Scientist: A phenylalanine sits in a loop of our target, the DUF541 domain-containing protein, at a site rich in glutamate.

The target sequence is: MERDTEFAVSREGTTLVTLHEGSDTTARDEATAELTETLERLTDEGTIADWTVDGAEVYEHPAGPFDPYTITVGFAVTVTVTADDADRAVEIGANAIDDALERAEVESISYTTSPAASAS

The starting design, a 69-residue helical minibinder, is: GKSKEEKKLERKLKKAERHVERVFRNVLEQYLKVVEEEGDEGIALVILPYYLERYLQIVEKIYKKYLGN

Backbone model:
């Protein structure tokens, strides 16, 4: 209540993006752009506070001429939460991040680090 | 202005359209590559229906995915 603090809570992870492109380079660039646009929208809406997109790699090449690429795209997402301690903030912020990405239809999410909270 | 539901639908359609555009470019490039490799202008007309059918099948899958059908 009176001791509540604002925390920045971050999660890092990867997503798999499926798309039809003609080259490794174009597939990586377009997958990156697609995630970037989604995270920018979430920021503009106030759903998340900050983000980064870090690296895109081919997870699976097309098996045939009409099959898609699957691209792994790395990201970090930060939300701001109010809580009375860091453990509580981590719980609230991690759930908020999960909800934001799920509502944005970010697919096949694998978080790569434990959620981290910083008091501001 | 547009309603909340109209904005949501518009975003889904725009996303689906972007993926469809990517498929079109990829399929077209593959078609043109085969035509060039065969070196016979007649083969372009013979294989065109196959590439069109594949394109439409992929487009159908994309719209099902993003529009929930």
């Amino acid at each position: 209540m009176e001791r509540d603090t604002e925390f920045a809570v971050s999660r890092e992870g990867t997503t798999l993006v499926t798309l039809h492109e003609g080259s490794d380079t174009t597939a990586r660039d377009e997958a990156t752009a697609e995630l970037t646009e989604t995270l920018e929208r979430l920021t503009d809406e106030g759903t998340i506070a900050d983000w980064t997109v870090d690296g895109a790699e081919v997870y699976e090449h097309p098996a045939g001429p009409f099959d898609p690429y699957t691209i792994t795209v790395g990201f970090a997402v930060t939300v701001t939460v109010t809580a009375d301690d860091a453990d509580r903030a981590v719980e609230i912020g991690a759930n908020a991040i999960d909800d934001a990405l799920e509502r944005a239809e970010v697919e096949s999410i694998s978080y790569t680090t434990s959620p981290a909270a910083s008091a501001s | 202005g547009k309603s909340k539901e109209e904005k949501k639908l518009e975003r889904k359609l725009k996303k689906a359209e972007r993926h469809v555009e990517r498929v079109f470019r990829n399929v077209l490039e593959q078609y043109l590559k085969v035509v060039e490799e065969e070196g016979d202008e007649g083969i372009a007309l013979v294989i065109l229906p196959y590439y069109l059918e594949r394109y439409l099948q992929i487009v159908e899958k994309i719209y099902k995915k993003y529009l929930g059908n």

Colleague: All the structures and binding effects here come from computer models, not measurements. Each variant adds one binder mutation to the best design so far, and only improvements are kept.

Scientist: What does p.Tyr51His do in helix 2?

Colleague: The starting design cannot be placed reliably on the target, so Tyr51's contacts are unknown. The variant is expected to be a weaker binder. Its placement is also uncertain, leaving the loss unexplained.

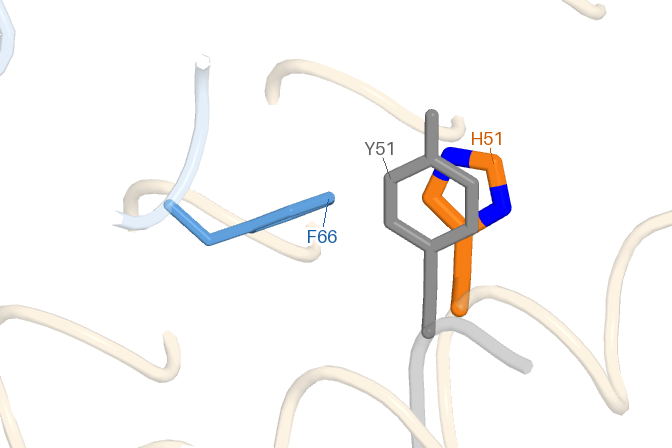
The p.Tyr51His mutation with target Phe66, showing the old side chain in gray, the new in orange and the target in blue. Each close-up shows one of several predicted models, with close polar atoms joined by dashes; only those that persist from model to model count as bonds in the text.

Scientist: And p.Asn26Glu, in helix 1?

Colleague: Asn26's partners are likewise unknown. A weaker binder is expected, still without a dependable pose. The acidic site might repel the added negative charge.

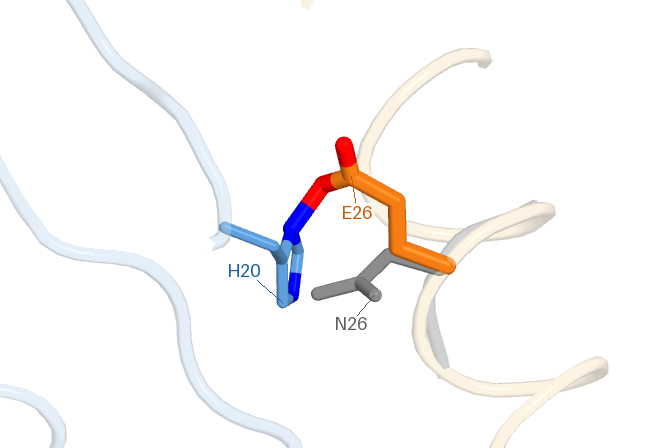
The p.Asn26Glu mutation with target His20, the old binder overlaid on the new pose.

Scientist: What about p.Val23Ala, a turn earlier?

Colleague: Val23 has no contacts we can trust. This variant is expected to be a much stronger binder and becomes the best design so far. A clear pose emerges, with Ala23 against target His20, suggesting that a methyl group fits where branched valine crowds the loop.

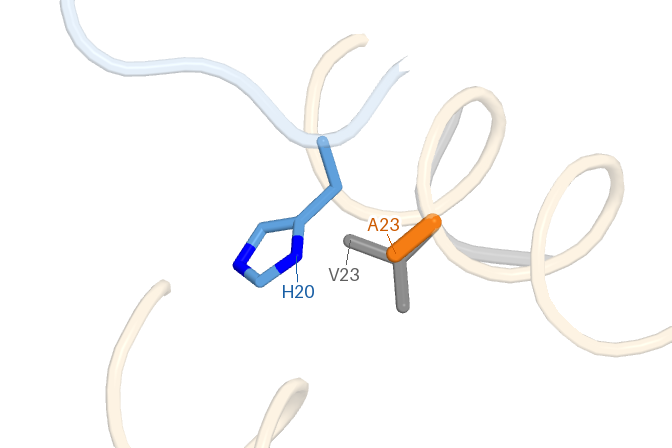
Close-up of p.Val23Ala with target His20.

Scientist: With Ala23 in place, how does p.Lys8Arg fare?

Colleague: Lys8, early in helix 1, grazes target Glu105. Predicted binding is about the same, so lysine stays. Arg8 forms a salt bridge with that glutamate, and binder Lys12 also settles against it. The cost of shedding water may offset these gains.

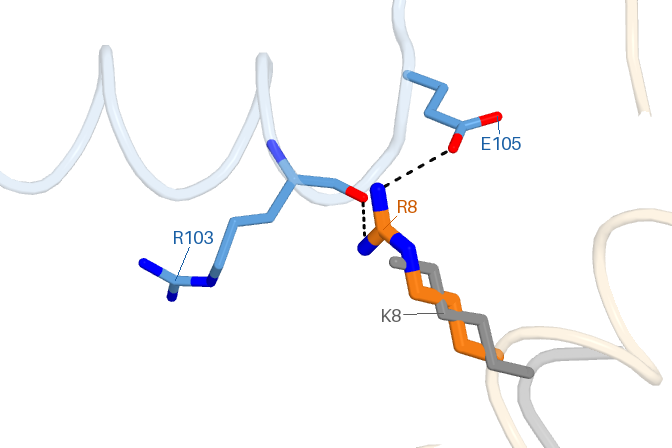
The p.Lys8Arg mutation with target Arg103 and Glu105.

Scientist: Suppose we enlarge a helix 2 ring with p.Tyr50Trp?

Colleague: Tyr50 rests against the target's loop phenylalanine, Phe66. Tryptophan is expected to make a weaker binder. It keeps that contact, but the larger ring may fit less comfortably.

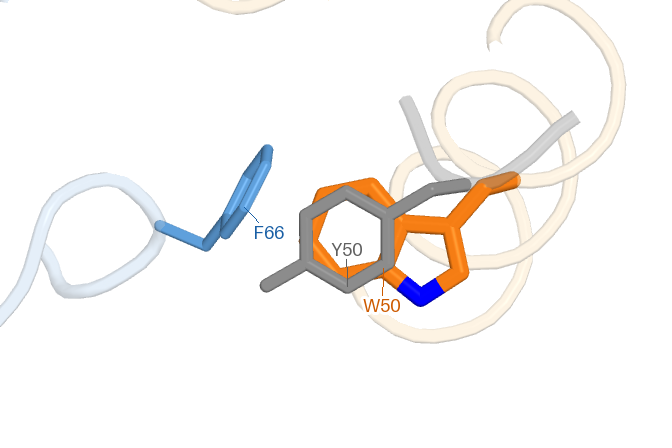
Close-up of p.Tyr50Trp with target Phe66.

Scientist: Further along that helix, what of p.Ile58Thr?

Colleague: Ile58 touches both His20 and Phe66 of the target. The expectation is a weaker binder. Threonine reaches only the histidine, so shortening the side chain probably sacrifices useful hydrophobic cover for the phenylalanine.

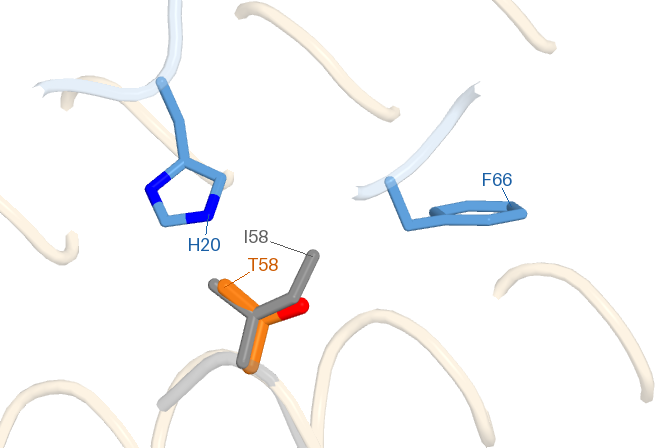
The p.Ile58Thr mutation with target His20 and Phe66.

Scientist: And next door, p.Val59Ala?

Colleague: Val59 makes no lasting contact with the target. The variant should bind about equally well in the model, and is set aside. Alanine makes none either, which likely explains the indifference.

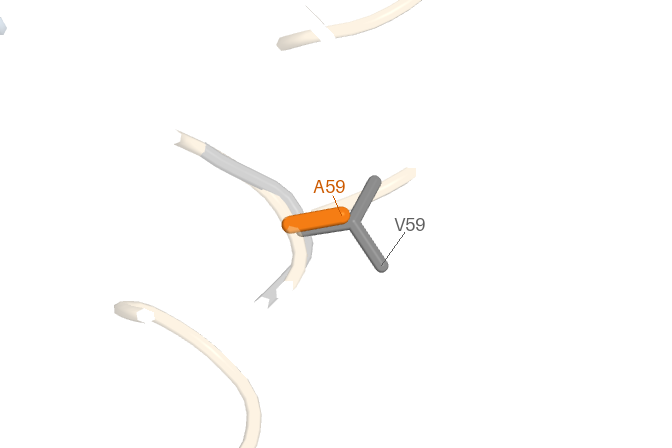
Close-up of p.Val59Ala, with no target residue near enough to draw.

Scientist: What happens with p.His19Tyr in helix 1?

Colleague: His19 lies against target Leu19 and hydrogen-bonds to target Glu34. A far weaker binder is expected. The pose becomes uncertain, perhaps because the longer tyrosine cannot preserve both the fit and the bond.

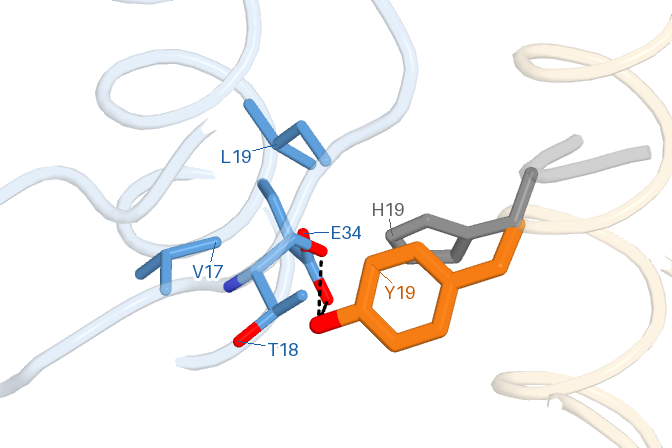
The p.His19Tyr mutation with target Val17, Thr18, Leu19 and Glu34.

Scientist: How about p.Lys65His, late in helix 2?

Colleague: Lys65 forms a salt bridge with target Glu107. Expected binding is essentially unchanged, and lysine remains. His65 hydrogen-bonds to the same glutamate, while binder His19 gains a bond to the backbone of target Thr18, plausibly an even trade.

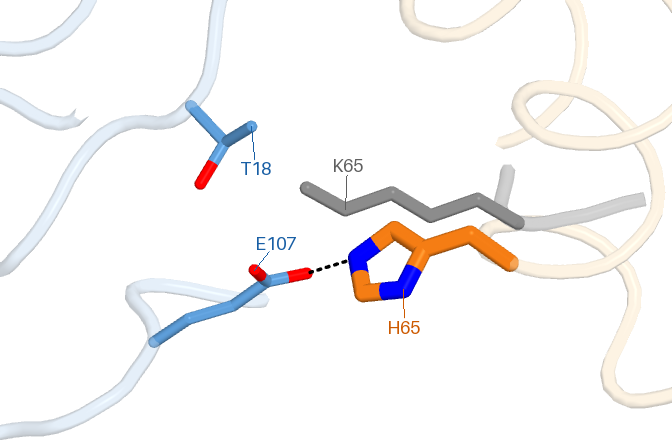
Close-up of p.Lys65His with target Thr18 and Glu107.

Scientist: Back at binder position 23, what does p.Ala23Trp give?

Colleague: Ala23 sits against target His20. With tryptophan, the design is expected to be a much weaker binder. No reliable pose remains, presumably because the bulky indole holds the helix away from the loop.

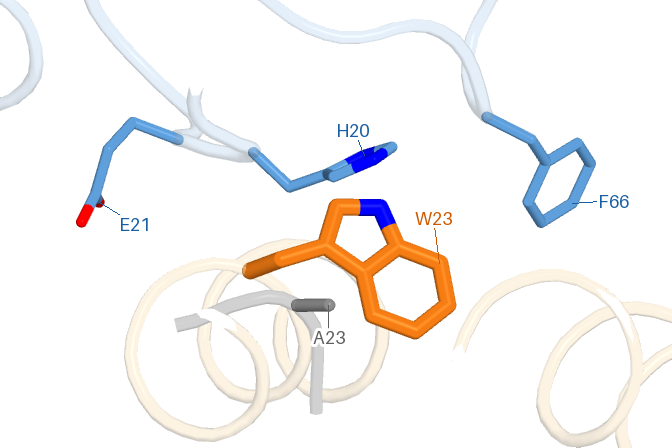
The p.Ala23Trp variant overlaid on the earlier pose, with target His20, Glu21 and Phe66.

Scientist: And p.Arg11Lys in helix 1?

Colleague: Arg11 leans on target Arg41, although both are positive. The prediction is a far weaker binder, with no settled placement. Arginines can stack their flat guanidinium groups, so lysine may keep the repulsion while losing the stacking.

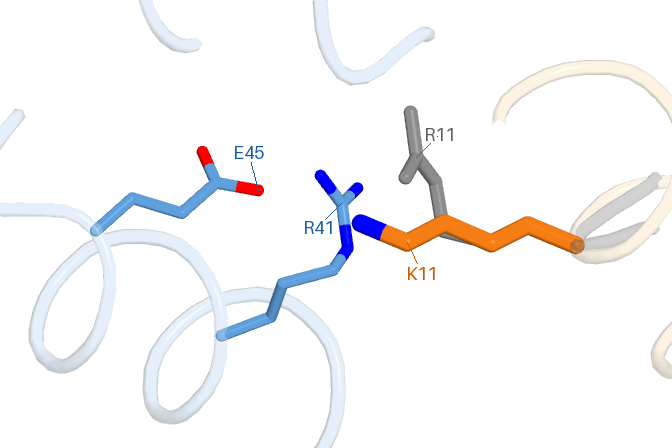
The p.Arg11Lys variant overlaid on the earlier pose, with target Arg41 and Glu45.

Scientist: What does p.Tyr50Ile do?

Colleague: It replaces the binder ring touching target Phe66, and is expected to yield a weaker binder. Isoleucine has no persistent target contact. Taken with tryptophan, this suggests tyrosine offers a suitable reach and shape.

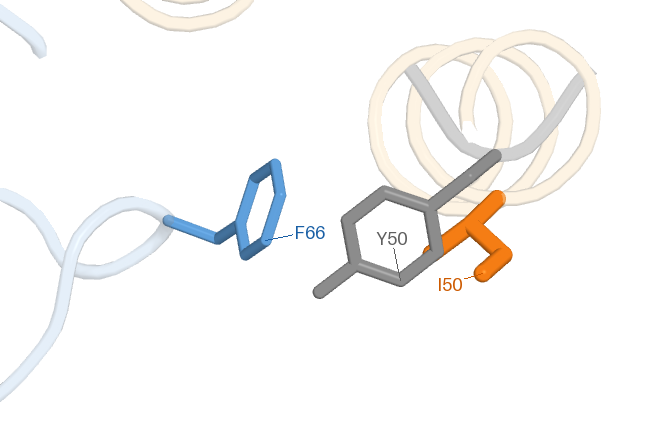
Close-up of p.Tyr50Ile with target Phe66.

Scientist: How does p.Asn26Tyr compare?

Colleague: Asn26 only brushes target His20, Glu21, Gly22 and Pro65. This variant is expected to be a weaker binder. Tyrosine presses against all of these plus target Phe66, and hydrogen-bonds to the proline's backbone. However, binder Gln30 loses its own packing and hydrogen bond there, so the ring may displace a useful neighbor.

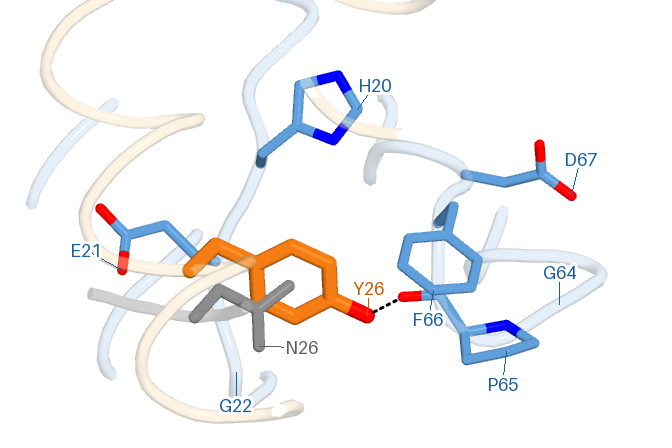
The p.Asn26Tyr mutation with target residues including His20, Glu21, Gly22, Pro65 and Phe66.

Scientist: What if p.Leu13Arg adds a positive charge to helix 1?

Colleague: Leu13 has no regular partner on the target. A comparable binder is expected, so leucine is retained. Arginine finds no partner either, and binder Arg22 loses contact with target Leu19. Extra charge here apparently offers little.

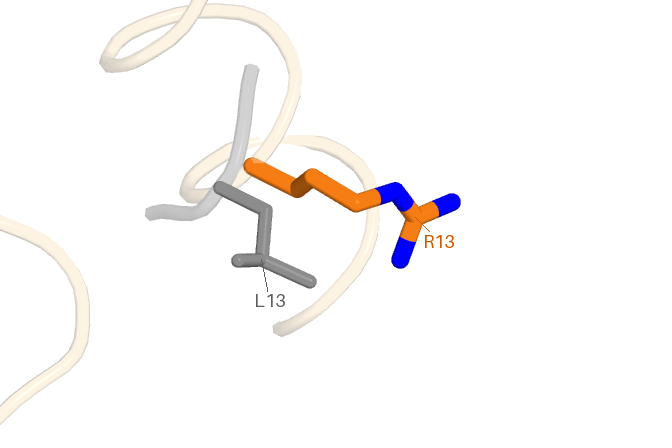
Close-up of p.Leu13Arg, with no target residue within drawing range.

Scientist: And p.Ala23His?

Colleague: This swaps the methyl touching target His20 for a ring. A much weaker binder is expected, and its position on the target is unresolved. Like valine and tryptophan, histidine seems too large.

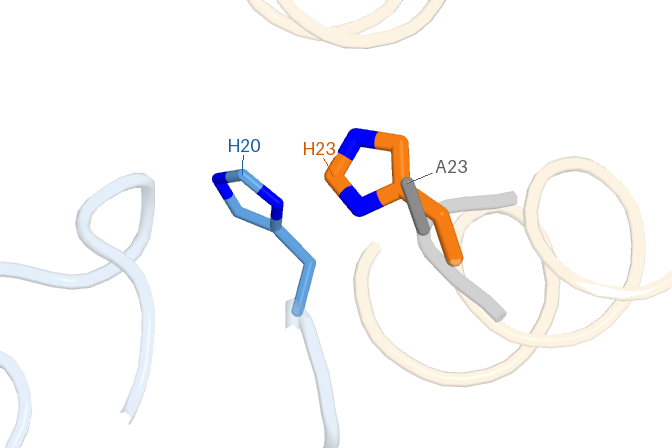
The p.Ala23His mutation with target His20.

Scientist: In helix 2, what comes of p.Arg54Tyr?

Colleague: Arg54 lies against target Phe66. Tyrosine is expected to make a far weaker binder, one that no longer docks convincingly. Arginine may supply flexible packing or a cation–π attraction that a rigid, neutral ring cannot replace.

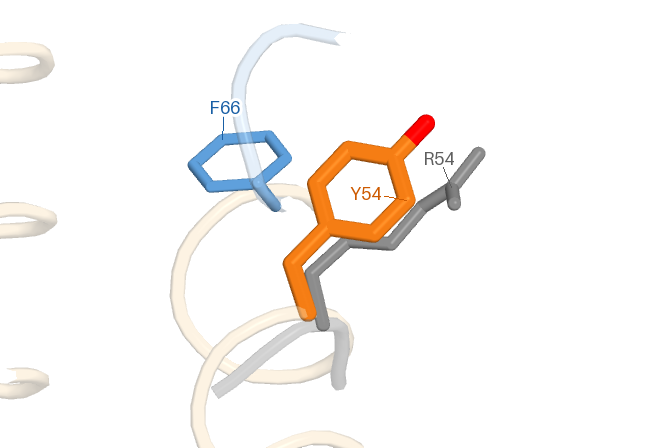
Close-up of p.Arg54Tyr with target Phe66.

Scientist: What about p.Gln30His in helix 1?

Colleague: Gln30 touches target Pro65 and hydrogen-bonds to its backbone. The variant is expected to be a stronger binder, making it the best design so far. His30 keeps the packing without the bond; its flat ring may match the proline better.

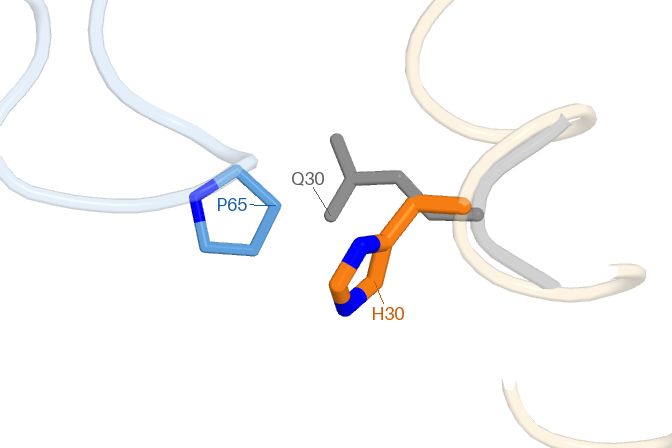
The p.Gln30His mutation with target Pro65.

Scientist: Keeping Ala23 and His30, how does p.Lys15Gln fare?

Colleague: Lys15, in helix 1, rests on target Glu34. Here a weaker binder is expected. Glutamine only skims the glutamate, probably because it is shorter and lacks the attracting charge.

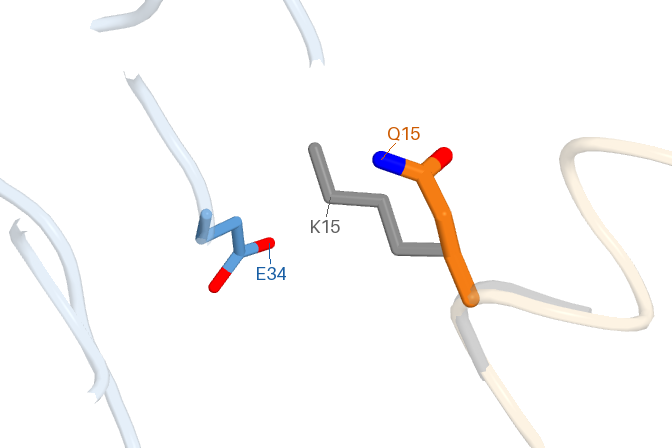
Close-up of p.Lys15Gln with target Glu34.

Scientist: And p.Asn26Val?

Colleague: In the best design so far, Asn26 contacts target Glu21. Valine is expected to give a much stronger binder and is kept. It nestles against target Glu21 and Pro65. A compact nonpolar group seems to suit this gap between loops better than glutamate's charge or tyrosine's bulk, although those variants have different backgrounds.

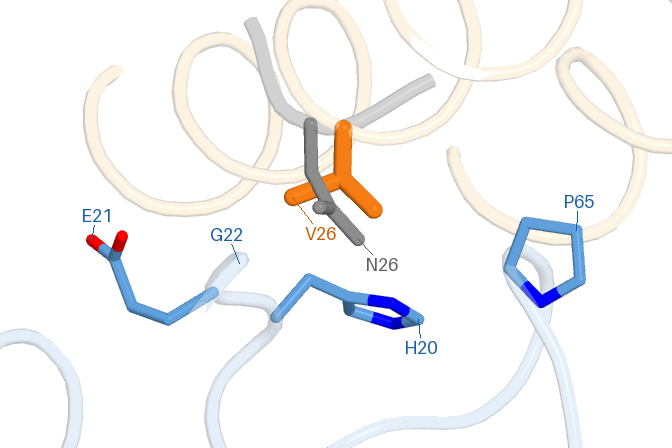
The p.Asn26Val mutation with target His20, Glu21, Gly22 and Pro65.

Scientist: Which design ranks highest overall?

Colleague: The one combining p.Val23Ala, p.Gln30His and p.Asn26Val, which is expected to be a far stronger binder than the start.

Its sequence is: GKSKEEKKLERKLKKAERHVERAFRVVLEHYLKVVEEEGDEGIALVILPYYLERYLQIVEKIYKKYLGN

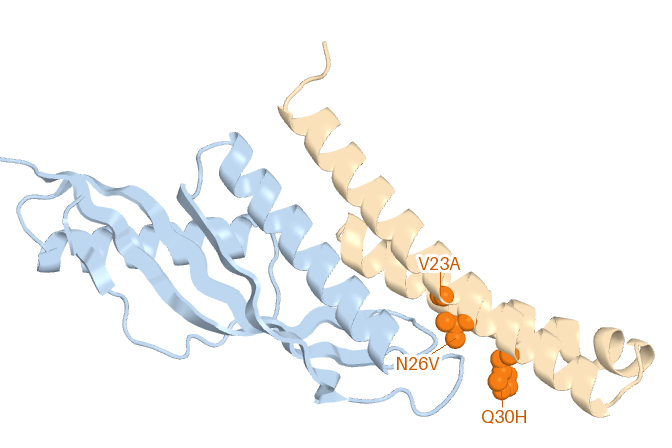
The whole final complex, with the target pale blue, the binder pale orange and the mutated side chains as orange spheres.

Scientist: So what does this target want from a binder?

Colleague: The predictions favor a close fit around target His20, Pro65 and Phe66. On binder helix 1, that means tiny Ala23, compact nonpolar Val26 and the ring of His30. The target phenylalanine is surrounded by binder Val27, Tyr50, Tyr51, Arg54 and Ile58, with the variants supporting tyrosine at 50, arginine at 54 and a sizable hydrophobic group at 58.

Along the target's helical face, they favor binder His19 hydrogen-bonding to Glu34, positive Lys15 beside that same glutamate, and binder Arg11 against target Arg41. Binder Lys12, Arg18, Arg22 and Lys65 add modelled salt bridges to target glutamates, though a salt bridge alone need not improve predicted binding.

They disfavor anything larger than alanine among the residues tried at binder position 23, tyrosine at 19, 26 or 54, lysine at 11, and substitutions that give up contact with target Phe66.